The target is an RNA methyltransferase from Bacteroidota, or possibly one domain of it, and the binder is a nanobody (VHH).

Target sequence: MAYDHLLASRIGNLLTLKNVDFTEKDMMGGRIFQVDGKMLCGIHLDKRYGDHLLMARVGEVAYPQALAMDVCLPMDFTGRPMKGYVFVTPAGFVDDDSLGYWLDQCLVFNPLAKASKK

Starting nanobody: EVQLVESGGGLVQAGGSLRLSCVASGIDFDLYILAWYRQPPGNERDWVATILNGEPYYADSVKGRFTVSRDNAKNTLYLQMNSLEPEDTATYYCWDMHDDIWGQGTLVTVSS

This is the structural model for those sequences.
Amino acid sequence: MAYDHLLASRIGNLLTLKNVDFTEKDMMGGRIFQVDGKMLCGIHLDKRYGDHLLMARVGEVAYPQALAMDVCLPMDFTGRPMKGYVFVTPAGFVDDDSLGYWLDQCLVFNPLAKASKK
Amino acid sequence: EVQLVESGGGLVQAGGSLRLSCVASGIDFDLYILAWYRQPPGNERDWVATILNGEPYYADSVKGRFTVSRDNAKNTLYLQMNSLEPEDTATYYCWDMHDDIWGQGTLVTVSS
Repeated sequence: MAYDHLLASRIGNLLTLKNVDFTEKDMMGGRIFQVDGKMLCGIHLDKRYGDHLLMARVGEVAYPQALAMDVCLPMDFTGRPMKGYVFVTPAGFVDDDSLGYWLDQCLVFNPLAKASKK
Repeated sequence: EVQLVESGGGLVQAGGSLRLSCVASGIDFDLYILAWYRQPPGNERDWVATILNGEPYYADSVKGRFTVSRDNAKNTLYLQMNSLEPEDTATYYCWDMHDDIWGQGTLVTVSS
């Protein structure tokens, strides 16, 4: 198994406590969490970084502020930064308050993702 | 409009090989993460393989037998499937992480 199942359980438990209906998928040696059929966030065991990273879909409005934080890296799965997505390092989700912060950022953007498609 | 079209499926004997293609249109392929999934008859869709910035990732059930690759000049994601077993029988789908869009799928049947 490539990803940390305890971390996936933490995300699922927090989403449940927030009364969020979500689904999950295995992907990328990790786990993707979806709300309303759209990516919310995920976990990824990154071979380059050497540990788990949280993938956070925060959207283009929140992206510059999120990227400026010390615990964030550009999400660059395609070889260049993907606007609206950040990696959060383990220091950024060490406890449920910090993980919950990132889940809330993703939940704020998630309904807007449908509104931005034309 | 994002469109994903899979091809290359067919009937093959156990131990054989197939190469699947997923051609993507309507996107800047260099900026999109695509993955292979499969749906065995009567079962859920399971993740198979993804390639991220040149690094391949595989489900444990296919490691060592399947190879994922991409050709950005052709907007195509490939899945080379070797040493096929009847348990690999499934409809294989290409999936777009960003918009949660699926192709129509290509059927792979592995006979014993």

The target site spans strand residues, including M27, Q34, H44 and Y85, and loop residues, including M28, K47, F77 and R80. Numbering is sequential along each chain and follows no antibody scheme. All structures and outcomes here come from prediction, and no affinity is measured. Each mutant is compared with the parent sequence, the best design up to that point. The first parent is the starting nanobody, which cannot be reliably placed on the target.

## Mutant 1: L31T and E55N

Combining L31T in CDR1 with E55N in CDR2 is computed to be unfavorable. The substitutions replace a leucine with a smaller polar residue and remove a negative charge. Neither parent nor mutant has a dependable pose, so contacts cannot explain the difference.

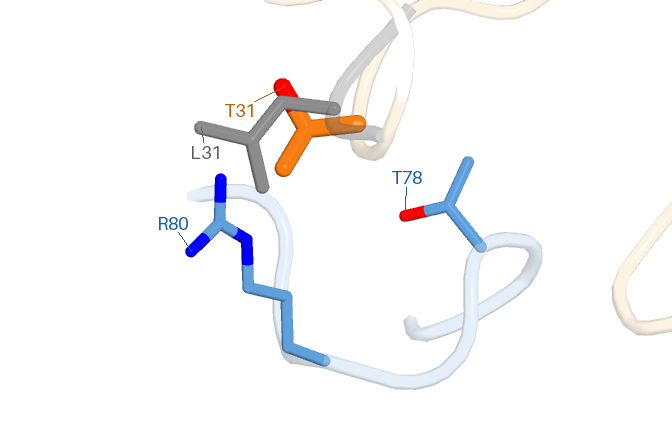
L31T near target T78 and R80, with the old side chain in gray, the new one in orange and target residues in blue. The close-ups each come from a single predicted structure, whose polar contacts are dashed; the discussion ignores those that don't recur across predictions.

## Mutant 2: L31V and Y57R

The mutant carrying L31V and Y57R underperforms in silico. Valine shortens the CDR1 side chain, while arginine puts a flexible cation in place of a CDR2 aromatic ring. The binding mode remains unresolved, leaving no structural explanation.

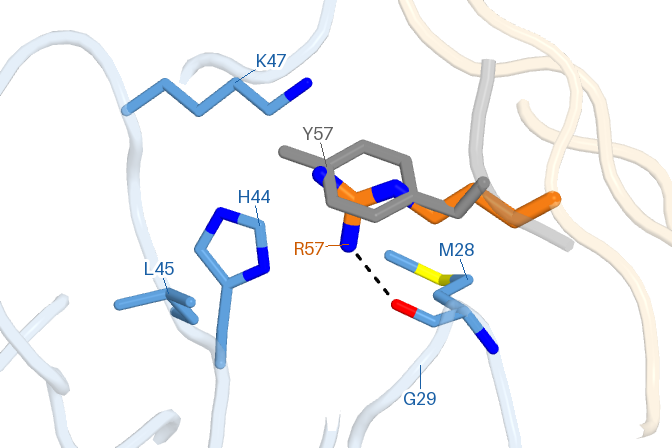
Y57R beside target M28, H44 and K47.

## Mutant 3: A35L and Y57L

For A35L with Y57L, the predicted effect is negative. CDR1 gains bulk, and CDR2 loses a ring and its hydroxyl. Again there is no reliable complex to interpret, and the starting sequence remains the parent.

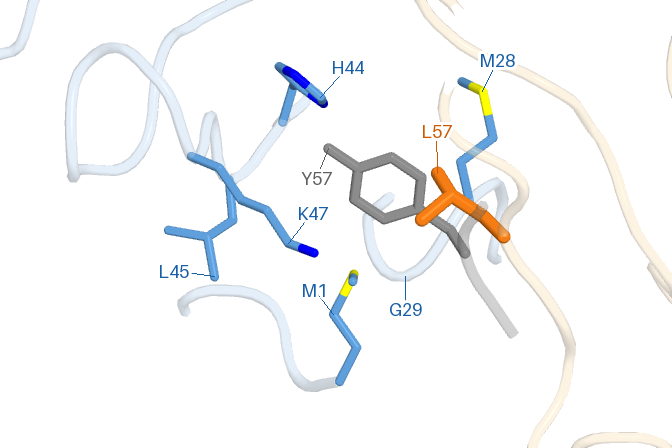
Y57L near target M28, H44 and K47.

## Mutant 4: L52I and D100N

L52I in CDR2 and D100N in CDR3 together leave the predicted performance essentially unchanged. A defined pose does emerge, however. Binder I52 rests against target M28 and F77, while binder N100 hydrogen-bonds to target Q34 and the G37 backbone, and through its own backbone to S116. The substitutions are not adopted.

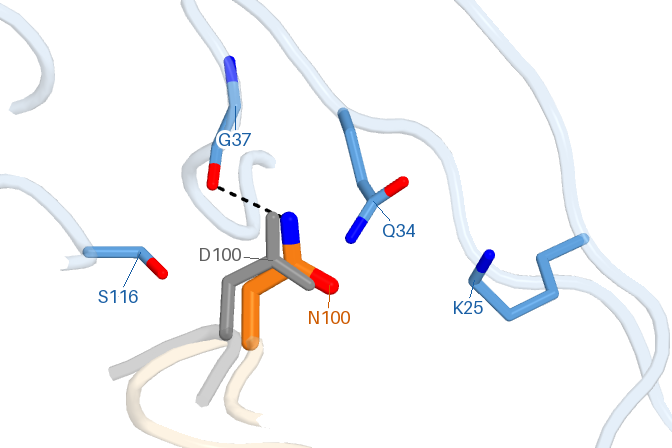
D100N with target K25, Q34, G37 and S116.

## Mutant 5: L52F and D100N

With L52F and D100N, the nanobody outperforms the parent sequence in silico by a wide margin. Binder N100 makes the same hydrogen bonds as in mutant 4, but F52 reaches beyond target M28 and F77 to H44, M55, M75 and F87. The two mutants differ only at position 52, which isolates the advantage of phenylalanine over isoleucine. Its broad ring probably fills this methionine-rich, aromatic patch more completely. Both substitutions are carried forward.

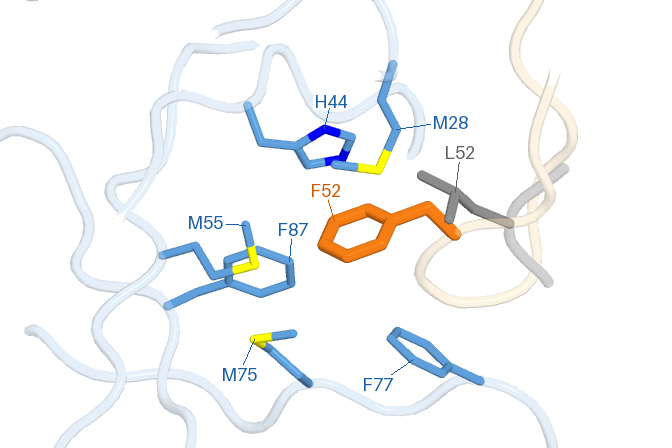
L52F among target M28, H44, M55, M75, F77 and F87.

## Mutant 6: Y32H and F52W

Y32H with F52W is computed to be unfavorable. In CDR1, position 32 exchanges a faint contact with target M82 for one with F77. Tryptophan keeps most of the phenylalanine's partners but loses target H44. Hydrogen bonds from binder N53 to target D46 and from binder Y57 to the target K47 backbone also disappear. The larger ring may displace CDR2, although Y32H could contribute.

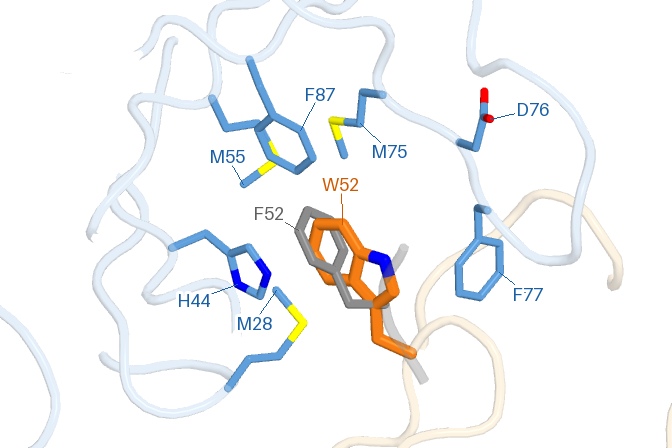
F52W among target M28, H44, M75, F77 and F87.

## Mutant 7: F52I and N100D

The predicted effect of F52I with N100D is strongly negative. The ring and the amide are both removed, and the pose becomes uncertain. Mutant 4, which has a defined pose, differs only in having asparagine at position 100. A likely reason is that the amide can donate hydrogen bonds around target Q34 and G37, whereas aspartate can only accept them.

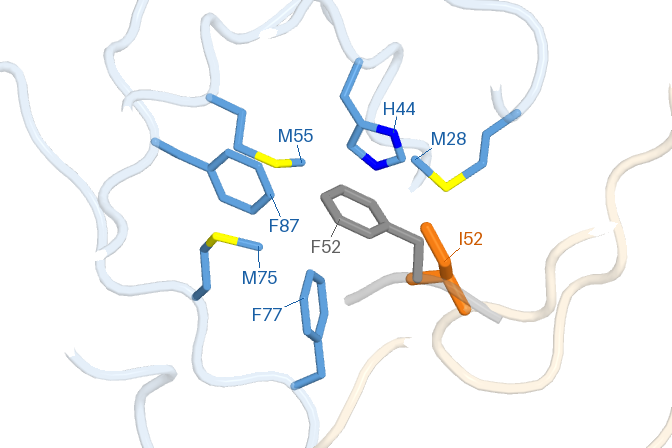
F52I with target M28, M55, M75, F77 and F87.

## Mutant 8: Y57R and D99P

Introducing Y57R and D99P makes the design underperform severely in silico. In the parent, binder Y57 lies against target M28, H44 and K47, hydrogen-bonding to H44 and the K47 backbone, while binder D99 only grazes target S116. The mutant cannot be placed reliably. Arginine may be a poor replacement for that ring beside a lysine, and proline may distort CDR3.

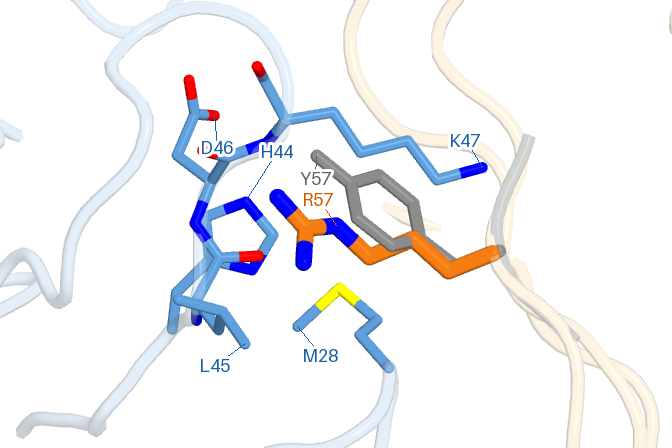
Y57R, with the mutant laid onto the parent's pose, near target M28, H44 and K47.

## Mutant 9: Y32R and H98E

Y32R with H98E is computed to be highly favorable. Binder R32 only brushes target F77, as Y32 did M82. In CDR3, E98 keeps the histidine's hydrogen bond to target Y85 but not its packing. Elsewhere, binder I33 gains contact with target M28, while binder T50 loses target M27 and binder F52 loses target H44 and M55.

These shifts do not readily explain so large a gain. Glutamate may suit the positive charge of nearby target R57, but neither substitution is tested alone. Both enter the parent sequence.

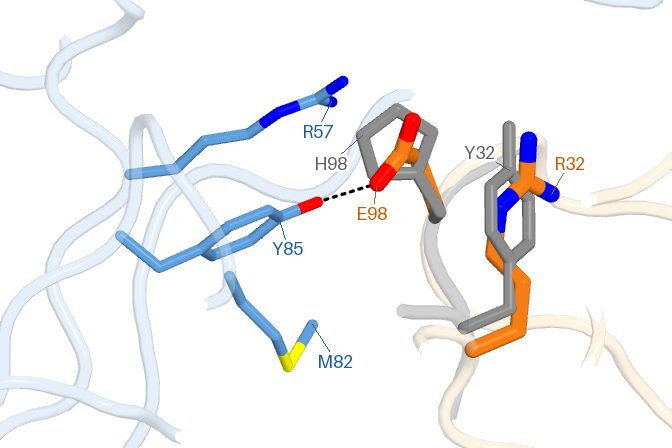
H98E and Y32R with target R57, M82 and Y85.

## Mutant 10: D30N and P56L

For D30N with P56L, the predicted effect is large and negative. The salt bridge from binder D30 to target R80 dwindles to a marginal contact, while position 56 keeps its backbone hydrogen bond to target K47. Binder I33 loses target M27 and M28, and binder A35 loses M27. New contacts, including a salt bridge from binder E98 to target R57, do not compensate. The acid may help anchor CDR1, though losing the rigid proline could also matter.

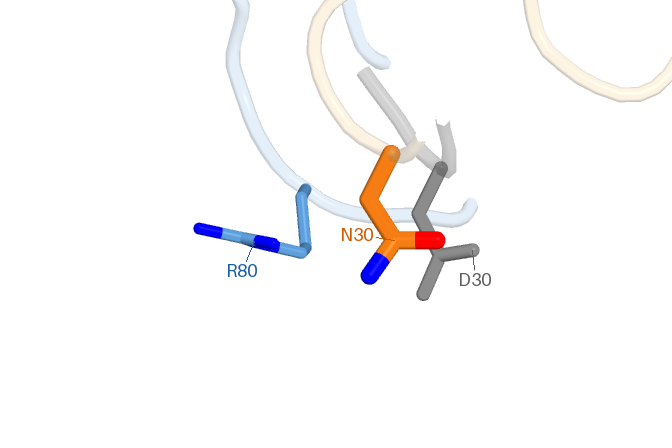
D30N beside target R80.

## Mutant 11: N100G and I101D

The N100G and I101D mutant underperforms markedly in silico. Glycine gives up the asparagine's hydrogen bonds to target Q34 and G37, retaining only slight contact with G37. Binder D101 stays against target S116 and adds a hydrogen bond to it, and the binder E98 backbone gains one to target R57. These gains apparently cannot replace the amide, although the new charge at position 101 may carry its own cost.

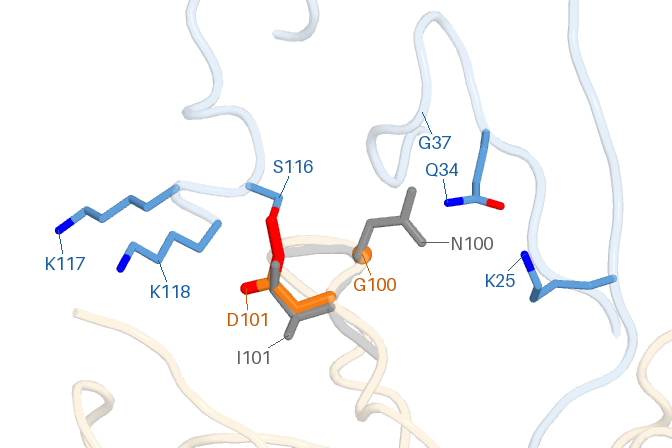
N100G and I101D near target Q34, G37 and S116.

## Mutant 12: A35W and P56E

A35W paired with P56E is computed to be very unfavorable. In the parent, binder A35 sits against target M27, and the P56 backbone hydrogen-bonds to target K47. No credible pose remains in the mutant. Tryptophan plausibly overfills the space beside M27, while glutamate may loosen CDR2.

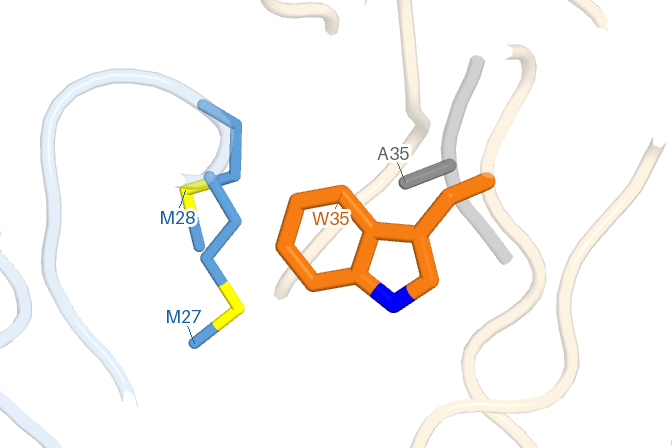
A35W beside target M27 and M28.

## Mutant 13: L31F and A35K

L31F and A35K together have a sharply negative predicted effect. The parent's L31 leans on target R80 and its A35 on target M27, but the mutant's placement is unreliable. Lysine brings length and charge to a snug nonpolar contact. Every larger residue tried at position 35 accompanies a decline, which suggests limited room, though always alongside a second substitution.

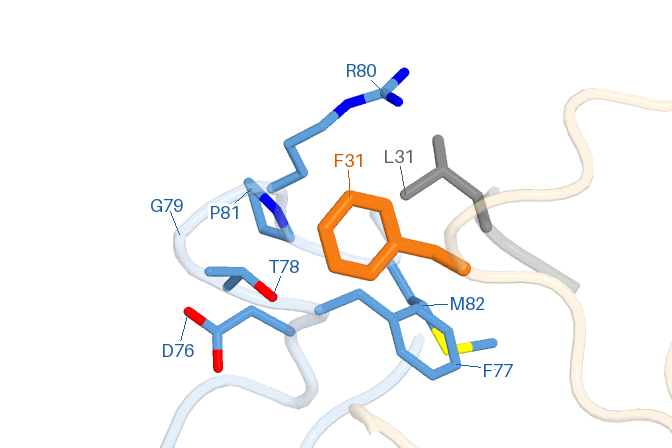
L31F, with the mutant laid onto the parent's pose, near target F77, R80 and M82.

## Mutant 14: F52L and N53F

With F52L and N53F in CDR2, the design underperforms substantially in silico. Leucine keeps target M28 and picks up H44, but loses M75, F77 and F87. Binder F53 meets target M75 and M82, giving up the asparagine's contact with F77 and its hydrogen bonds to R48 and T78. The salt bridge from binder E55 to target R48 also breaks. Moving the ring one position along apparently disrupts both the packing and its polar surroundings.

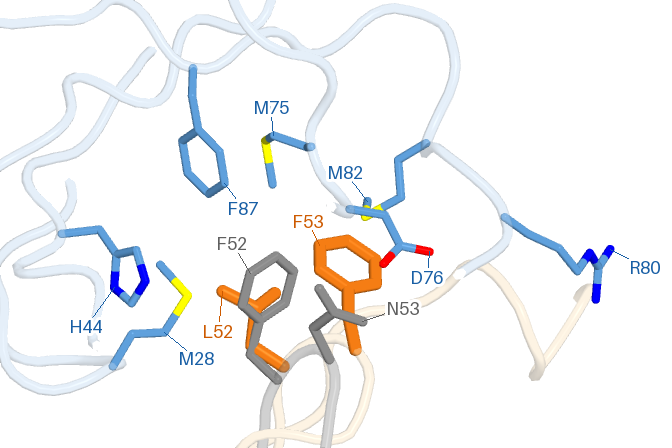
F52L and N53F among target M28, H44, M75, M82 and F87.

## Mutant 15: Y57H and N100D

The combination of Y57H and N100D is computed to be strongly unfavorable, and the pose is no longer dependable. Histidine may be too short to reproduce the tyrosine's hydrogen bonds to target H44 and K47. Aspartate again removes the amide facing target Q34 and G37, so either substitution could be responsible.

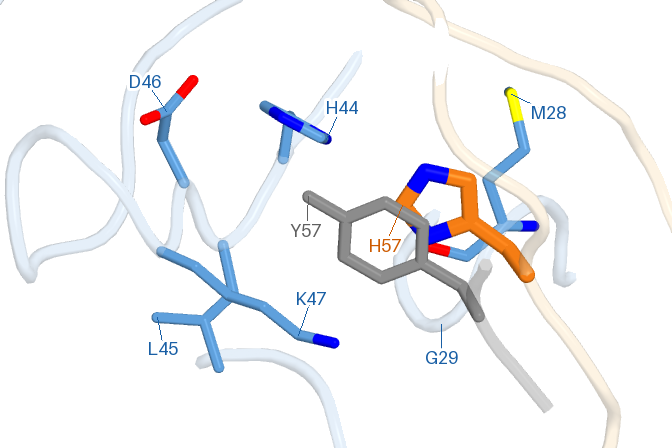
Y57H near target M28, H44 and K47.

## Mutant 16: E98D and N100D

For E98D with N100D, the predicted effect is heavily negative. The parent's hydrogen bonds from these positions to target Y85, Q34 and G37 give way to an unresolved complex. The shorter acid at position 98 may not reach Y85, but N100D also appears in mutants 7 and 15 and could account for the loss alone.

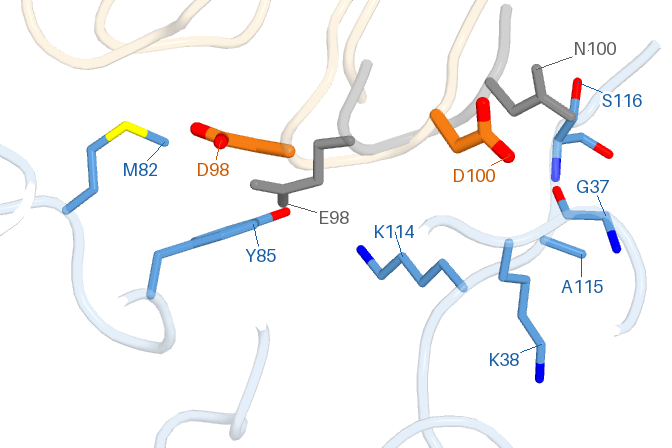
E98D and N100D near target G37, Y85 and S116.

## Final design and target preferences

Mutant 9 is the best design overall, carrying Y32R, L52F, H98E and D100N. It far outperforms the starting nanobody in silico, and its interface is predicted with confidence.

Final sequence: EVQLVESGGGLVQAGGSLRLSCVASGIDFDLRILAWYRQPPGNERDWVATIFNGEPYYADSVKGRFTVSRDNAKNTLYLQMNSLEPEDTATYYCWDMEDNIWGQGTLVTVSS

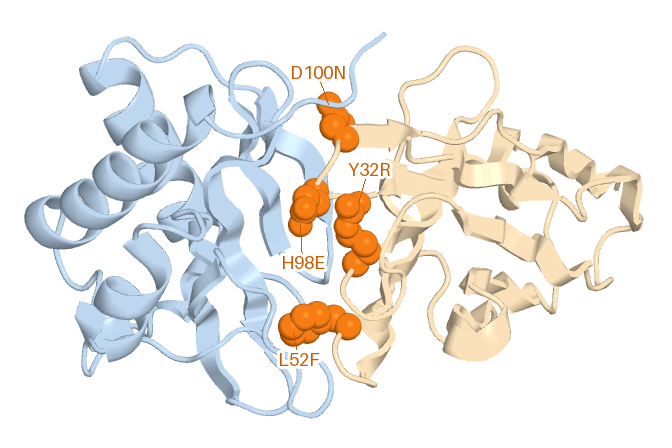
The final complex, with the target in pale blue, the binder in pale orange and side chains that differ from the start as orange spheres.

The predictions favor a hydrophobic center with polar contacts around it. The best-supported choices are phenylalanine at binder position 52, against target M28, M75, F77 and F87, and asparagine at position 100, facing target Q34 and G37. Binder I33, A35, W47, W95 and M97 surround target M27, though of these only A35 is varied.

Evidence from paired substitutions supports keeping tyrosine at binder position 57 for target H44 and K47, asparagine at 53 for the R48 and T78 region, an acid at 30 for R80, and glutamate at 98 for Y85, together with its partner substitution Y32R. The predictions argue against bulk at binder position 35, aliphatic residues or tryptophan at 52, and aspartate or glycine at 100.